The surface this nanobody covers, on an IDEAL domain-containing protein from Jeotgalibacillus, consists of a short helix, the strand leading into it and a few nearby patches, including the start of the chain.

Target sequence: MLLMIKMMKPFYTLQEGNDLKLVFAYQYFSVVKGTEVYQFIPVESNEIRINLKTKQIENLTDIFVFQRGTRIFRIPLFQLLQISDLIDHLKSITTFYIQEAKTLAEAESFNEEIFHLEIQNLQRLIDKALSDGDREMFMLLTDKLKAEEAAH

Starting nanobody sequence: QVQLVESGGGLVQAGDSLRVSCAGSGFFSEADFLGWFRQAPGKEREFVASINLKGLAVYADSVRGRFTISRDNAESMMYLQMNSLKPEDTAVYYCAAQSLDDDDDYYYFEFNYWGQGTQVTVSS

Modelled complex:
């Protein structure tokens, strides 16, 4: 048996860090078996959960239901992956989110790097003030270092 | 119309490899889906791997990269090669099969043929 995804557009998406949830409604999710079109109905599962870091689907055993008139088609997600082009559609949908997650992680790492460089520079200036015997500068800089560490 | 018999279970140490087999009769060689499931004591039976008639395999996250499912339709056999075994892989492993009837699209979804299981024990 072969199924083709006719339409697959998430009705709603929710992203929390690396966890992506694709939520589907019947208007934008359908499959074709032979010449017959079956519409998704959200009577059991209505979502696909993906870890964007591992690129793995987390709910492989959840049941998806499709209907055409009085005919009902119930299938676990892992079997839908085995008999349809679902994986190609998931790759297309998730490409944007995978790139965005990498960009946010890179920005957070850069902010931590800037903080460490600022602390290193303050420590260098404190050492210089001590070597120069500049008590006022030493006190000013140690107060600033304390404030920077507390604010982080 | 399909009978399934697992074999190849045993006691191994962590890090070892083990291959379990499933011999099938009847429609086994033409089954639309074959699968391996496992059940540890006190736990629900869980999905391990499945392979369709065309050879496309899907794995649970806990075994991907370590386990390989295969089928030999000419010999009516299915295999699970288990590498880098861990104590948490300890379970009874079940072979399962499902054939879809195109005229009965209303009721497909569950494996309807099951073997008796074979014990795999991984010591630390």
């Amino acid at each position: 048996m072969l199924l083709m995804i006719k339409m697959m557009k998430p009705f709603y998406t929710l992203q929390e860090g690396n966890d992506l949830k694709l939520v589907f409604a019947y208007q934008y999710f359908s499959v074709v078996k032979g010449t017959e079109v079956y519409q998704f109905i959200p009577v059991e599962s209505n979502e696909i959960r993906i870890n964007l870091k591992t690129k793995q689907i987390e709910n492989l055993t959840d049941i998806f239901v499709f209907q055409r008139g009085t005919r009902i088609f119930r299938i676990p997600l892992f079997q839908l992956l085995q008999i349809s082009d679902l994986i190609d559609h998931l790759k297309s949908i998730t490409t944007f989110y995978i790139q965005e997650a990498k960009t946010l992680a890179e920005a957070e790492s850069f902010n931590e790097e800037i903080f460490h460089l600022e602390i290193q520079n303050l420590q260098r200036l404190i050492d210089k003030a001590l070597s120069d015997g500049d008590r006022e500068m030493f006190m000013l800089l140690t107060d600033k270092l304390k404030a920077e560490e507390a604010a982080h | 119309q399909v009978q399934l018999v697992e074999s190849g279970g045993g006691l191994v140490q962590a890090g070892d490899s083990l291959r379990v087999s499933c011999a099938g009769s009847g429609f086994f060689s033409e089954a639309d889906f074959l699968g391996w499931f496992r059940q540890a004591p006190g736990k629900e039976r869980e999905f391990v791997a499945s392979i369709n008639l065309k050879g496309l395999a899907v794995y649970a996250d806990s075994v991907r990269g370590r386990f390989t499912i295969s089928r030999d339709n000419a010999e009516s056999m299915m295999y699970l090669q288990m590498n880098s075994l861990k104590p948490e892989d300890t379970a009874v492993y079940y072979c399962a099969a499902q054939s879809l009837d195109d005229d009965d699209d209303y009721y497909y979804f569950e494996f309807n043929y099951w073997g008796q299981g074979t014990q795999v024990t991984v010591s630390s």

Both chains are numbered sequentially, without an antibody numbering scheme. At the outset, the binder's CDR1, CDR2 and framework gather around target helix residues F78, Q79, Q82 and I83, while CDR3 reaches target M1 and strand residues I72, R74 and I75. All structures and binding effects here are computed rather than measured, and they may be mistaken. Every substitution is in the binder, and each candidate is compared with the current lead, initially the starting nanobody.

If you tried N52Q in CDR2, what outcome for binding would you anticipate? A large predicted decline. Binder N52 rests against target Q82 and hydrogen-bonds to its backbone, whereas the glutamine candidate yields no dependable bound structure. The amide is the same but sits one carbon farther out, which suggests that this site needs an exact reach.

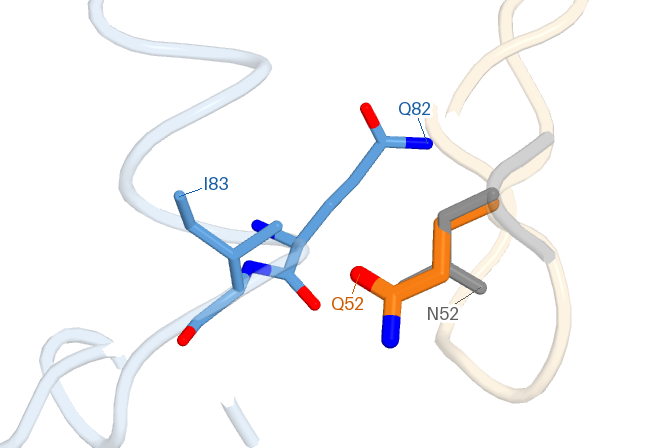
N52Q beside target Q82 and I83, with the old side chain gray, the new one orange and target residues blue, as in all the close-ups. The close-ups each come from a single predicted structure, whose polar contacts are dashed; the text goes by what most predictions agree on, which may be fewer bonds.

Will F33Y + D105Q let the binder engage the target more strongly? No, far less strongly, by prediction. In CDR1, F33 lies against target Q79, Q82 and I83, while D105 in CDR3 only grazes target I72. The candidate cannot be placed on the target with confidence. An added hydroxyl may crowd the helix, but the two substitutions cannot be judged separately.

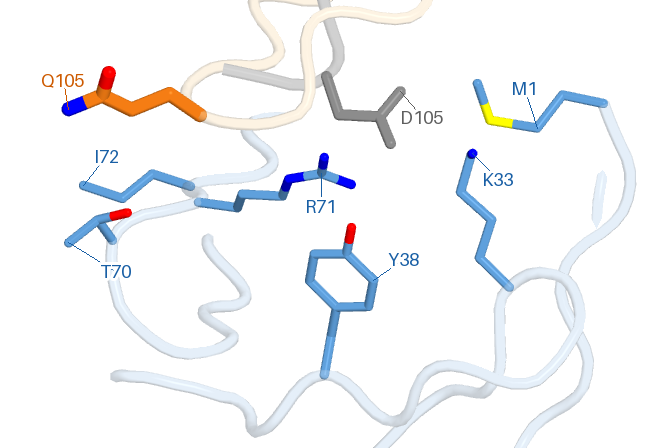
D105Q, with the candidate overlaid on the earlier design's pose, near target T70, R71 and I72.

Verdict on D32I + F33Q in CDR1? Strongly detrimental in the model. Binder D32 hardly reaches target M1, while F33 presents a broad ring to the helix. Again no trustworthy complex emerges. Trading that ring for a flexible polar side chain is a plausible cause, though D32I may contribute.

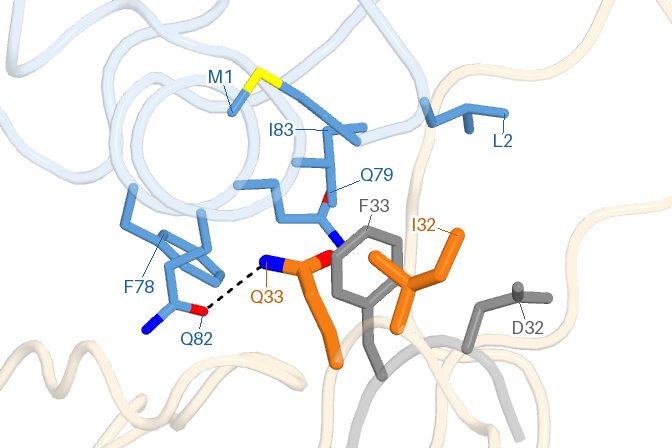
D32I + F33Q, with target M1, Q79, Q82 and I83 among the residues drawn.

What would you anticipate from L56P in CDR2? A steep decline in predicted binding. Binder L56 leans on target Q82 and hydrogen-bonds to it through its own backbone. With proline, the binding arrangement becomes uncertain. Proline lacks a backbone NH and restricts the loop's shape, and either could disrupt this contact.

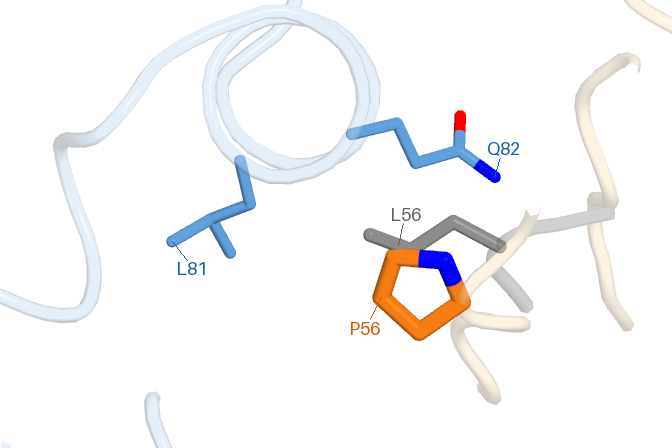
L56P next to target L81 and Q82.

Will L56N strengthen the binder's hold? No, the hold is predicted to weaken. Asparagine keeps both the backbone hydrogen bond and the contact with target Q82, and binder E110 even gains a salt bridge to target R74. The contacts do not explain the decline, although a nonpolar side chain may simply suit this spot better.

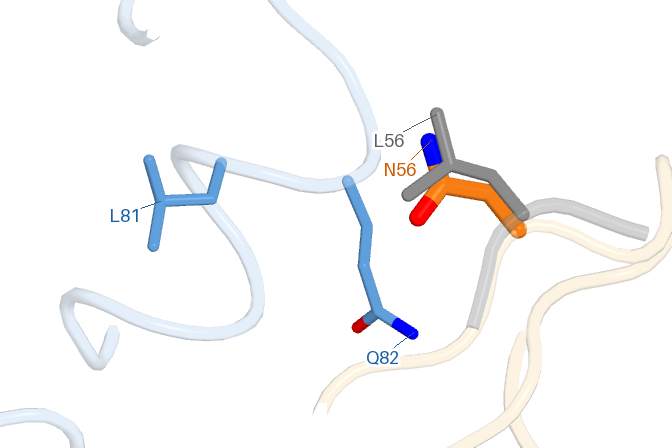
L56N next to target L81 and Q82.

Verdict on L100H + Y106F in CDR3? Markedly detrimental, as computed. Binder L100 sits against target M1, but histidine makes no lasting contact. Y106 lies against target I72, which phenylalanine only brushes. Framework D61 also loses touch with target Q56. Both substituted positions loosen, so neither can take the blame alone.

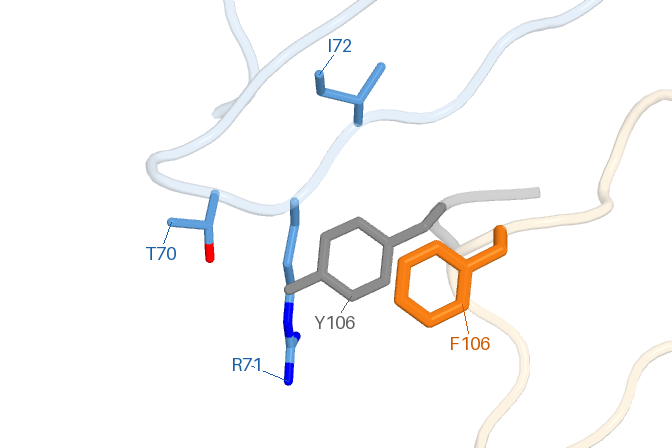
Y106F beside target T70, R71 and I72.

If you tried I51N in CDR2, how would you expect binding to respond? With a predicted decline. Both the old and new residues scarcely touch target Q82, so the contacts offer no explanation. This isoleucine usually points into a nanobody's core, and a polar replacement might unsettle the neighboring S50 and N52, which both hydrogen-bond to target Q82.

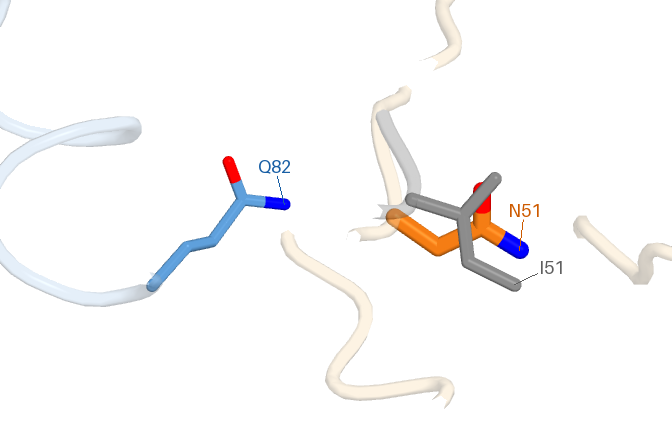
I51N near target Q82.

Will Y107I in CDR3 let the binder engage more strongly? Yes, more strongly in the prediction. The tyrosine only skims target I72. The isoleucine nestles against target F73 and forms backbone-to-backbone hydrogen bonds with target I72 and R74, while binder D102 gains contact with target M1. Isoleucine branches close to the backbone and favors an extended chain, so it probably helps CDR3 pair with the target strand as in a β-sheet. This candidate becomes the current lead.

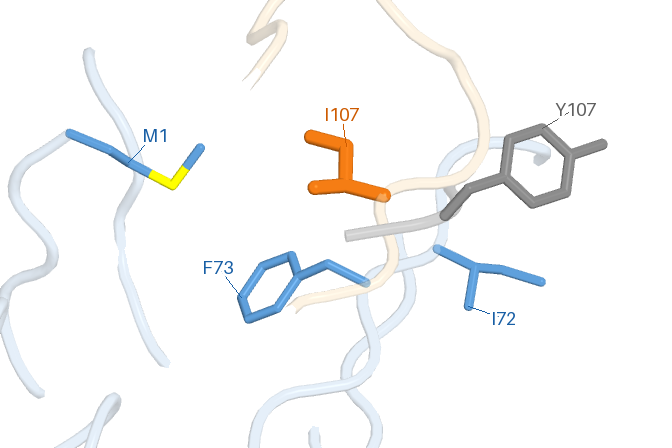
Y107I with target M1, I72 and F73.

Verdict on S99T in CDR3? Neutral for predicted binding. Neither serine nor threonine keeps a stable contact with the target, so the extra methyl group appears to have little to gain or disturb. The current lead keeps its serine.

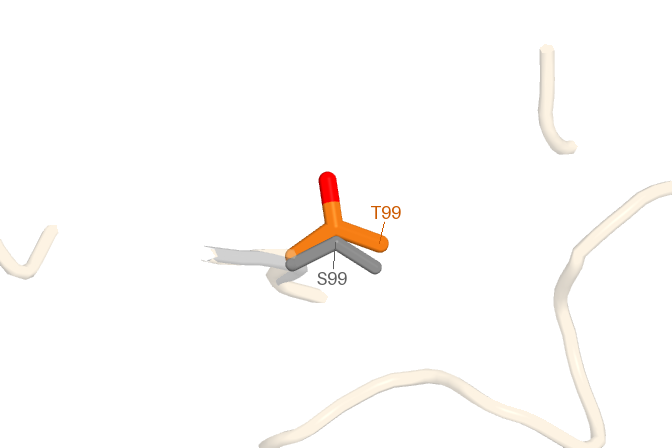
S99T, with the old binder overlaid on the new pose and no target residue near enough to draw.

What outcome would you anticipate from D105E in CDR3? Essentially no predicted change. In the current lead, D105 forms a salt bridge with target R71 and pairs its backbone with that of target I72. Glutamate keeps the pairing but exchanges the salt bridge for a hydrogen bond to target T70 and contact with both T70 and R71. The exchange seems roughly even, and it is not carried forward.

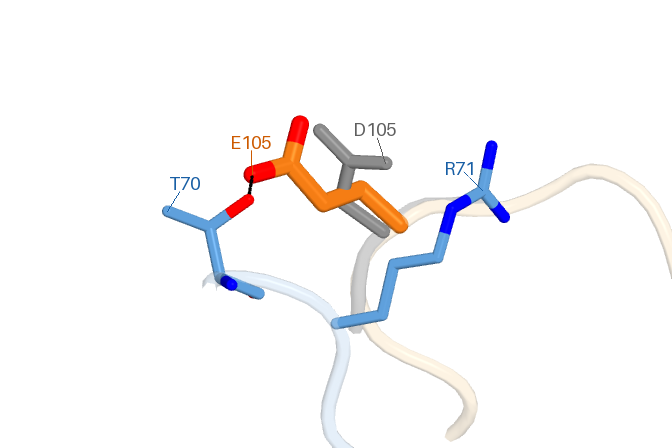
D105E beside target T70 and R71.

Will L56I + L100I tighten the interaction? Yes, binding is modelled as stronger. Binder I56 preserves leucine's backbone hydrogen bond and contact with target Q82. I100 touches target M1 more lightly than leucine does, while binder D102 gains a backbone hydrogen bond to target K33. The isoleucines may adjust the loops while staying nonpolar, but their separate contributions are unknown. Both join Y107I in the current lead.

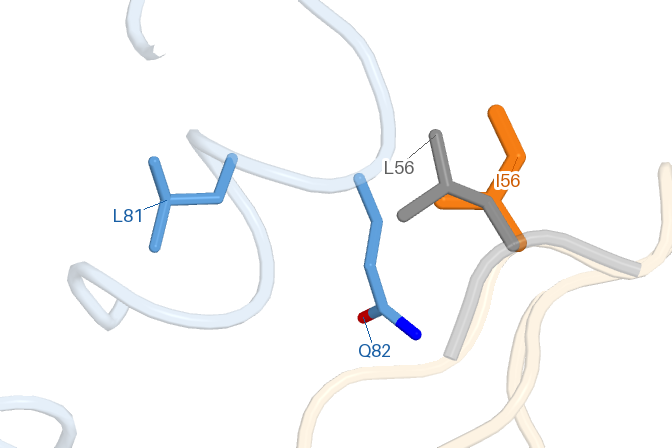
L56I next to target L81 and Q82.

Verdict on F33Y + F111Y? Highly detrimental, the model predicts. Binder F33 covers target Q79, Q82 and I83, and F111 in CDR3 meets target F78. With a hydroxyl on each ring, no reliable binding arrangement is found. Burying a hydroxyl without a partner is costly, which could apply at either site. Every candidate replacing F33 fares badly, but each also carries another substitution.

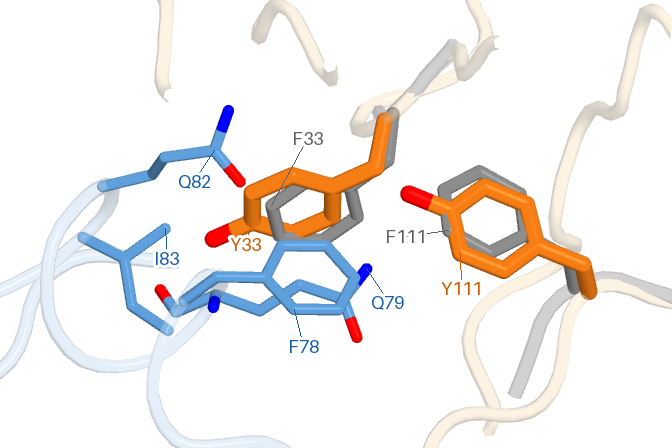
F33Y + F111Y, with the candidate overlaid on the earlier design's pose, around target F78, Q79, Q82 and I83.

If you tried Y108F in CDR3, what would you expect? Predicted binding stays about the same. Either ring lies against target R74, so the tyrosine hydroxyl appears to add little. The current lead is unchanged.

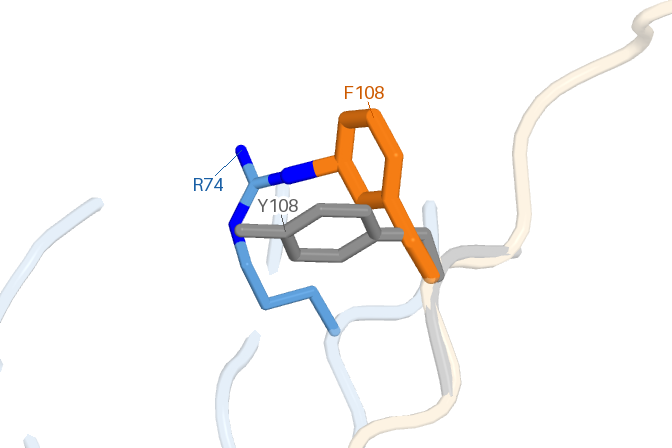
Y108F beside target R74.

Will N52L in CDR2 make the binder engage more strongly? No, it is predicted to engage far less strongly. Leucine touches target Q82 and I83 but cannot make asparagine's hydrogen bond to the Q82 backbone. Binder F47 loses target T61, and binder V58 loses target L60 and F78; a new backbone hydrogen bond from binder D102 to target R71 does not compensate. Taken with N52Q, this suggests that the position needs both asparagine's polarity and its length.

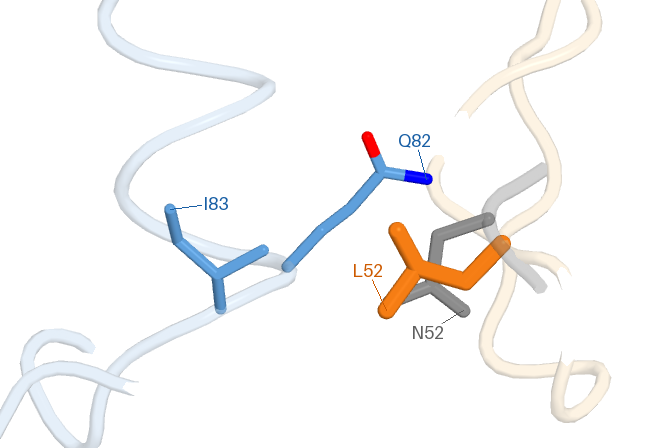
N52L beside target Q82 and I83.

Verdict on I100A in CDR3? Severely detrimental to computed binding. Isoleucine's faint contact with target M1 disappears, and binder D102 loses its contacts with target M1 and K33, including the hydrogen bond. So large an effect from a marginal contact suggests that a bulky aliphatic side chain here supports the shape of the loop.

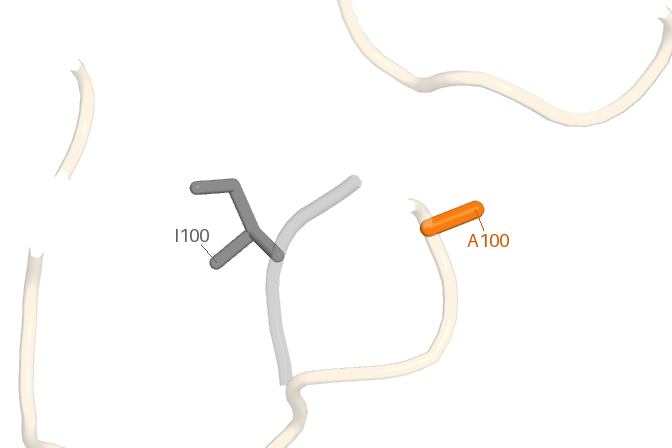
I100A, with the old binder overlaid on the new pose and no target residue near enough to draw.

What would you anticipate from F109E in CDR3? A decline in predicted binding. In the current lead, F109 fits among target M1, F73, R74, I75, Q79 and I83 and pairs its backbone with R74. Glutamate holds none of these contacts, probably because its charge is ill suited to a largely hydrophobic patch. Binder Y108 takes over the pairing with R74, but D105 and Y106 lose their hold on target I72, and D102 no longer rests against target K33.

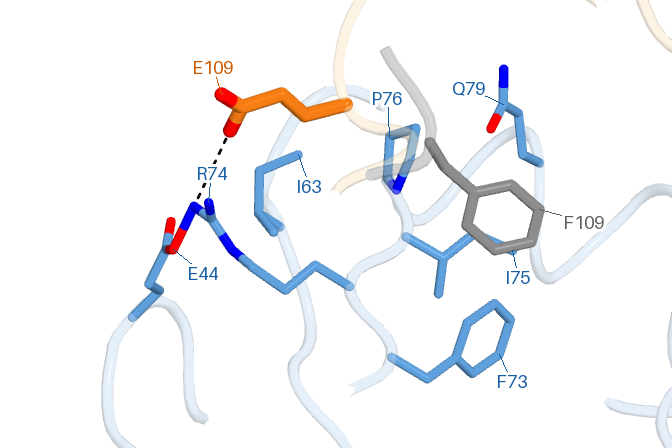
F109E among target residues including F73, R74, I75 and Q79.

Will S99T + Y108D in CDR3 let the binder engage more strongly? Yes, the prediction is for stronger binding. Position 99 still has no lasting target contact, while D108 replaces the ring's contact with target R74 by a salt bridge. Binder Y106 now meets R74, and binder E110 meets target I63. At target Q79, binder F109 swaps packing for a backbone hydrogen bond, and binder Q98 loses its hydrogen bond. Binder D102 also stops resting against target K33. Since S99T alone is neutral in an earlier lead, the new charge pair is the likelier source of the gain. Both substitutions are kept.

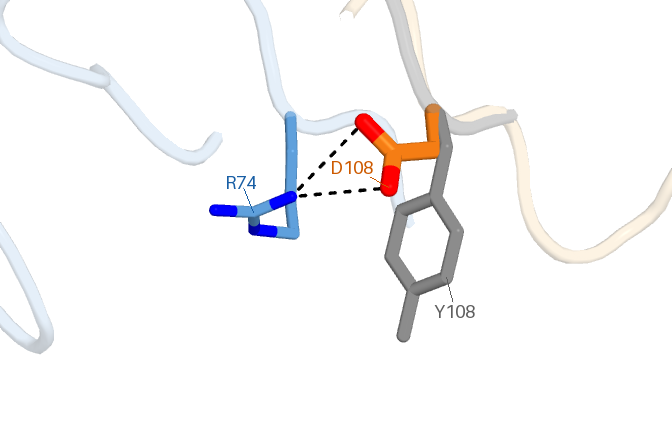
Y108D beside target R74.

The best design overall carries L56I + S99T + L100I + Y107I + Y108D. It is predicted to bind far better than the starting nanobody, with a confidently modelled interface.

Final nanobody sequence: QVQLVESGGGLVQAGDSLRVSCAGSGFFSEADFLGWFRQAPGKEREFVASINLKGIAVYADSVRGRFTISRDNAESMMYLQMNSLKPEDTAVYYCAAQTIDDDDDYIDFEFNYWGQGTQVTVSS

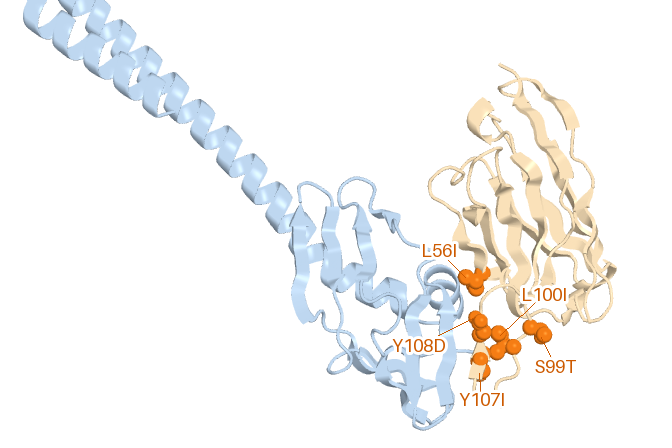
The whole final complex, with the target pale blue, the binder pale orange and the side chains that differ from the start as orange spheres.

At the target helix, the predictions favor nonpolar rings and precisely placed hydrogen bonds. Binder F47 and F111 meet target F78, F33 covers target Q79, Q82 and I83, and S50, N52 and the backbone of position 56 hold target Q82. Asparagine is preferred at binder position 52 and an aliphatic side chain at 56.

Along the target strand, they favor an extended CDR3 whose backbone pairs with target I72 and R74. Binder I107 supplies a branched hydrophobic side chain against target F73, and F109 fills the neighboring hydrophobic patch. Acidic side chains suit the target's arginines, with binder D105 at R71 and binder D108 and E110 at R74. A bulky aliphatic residue at binder position 100 appears to support the loop.

The predictions argue against glutamine or leucine at binder position 52, asparagine at 51 or 56, proline at 56, alanine at 100 and glutamate at 109. Replacing binder F33 or F111 also looks risky, though that evidence comes only from paired substitutions.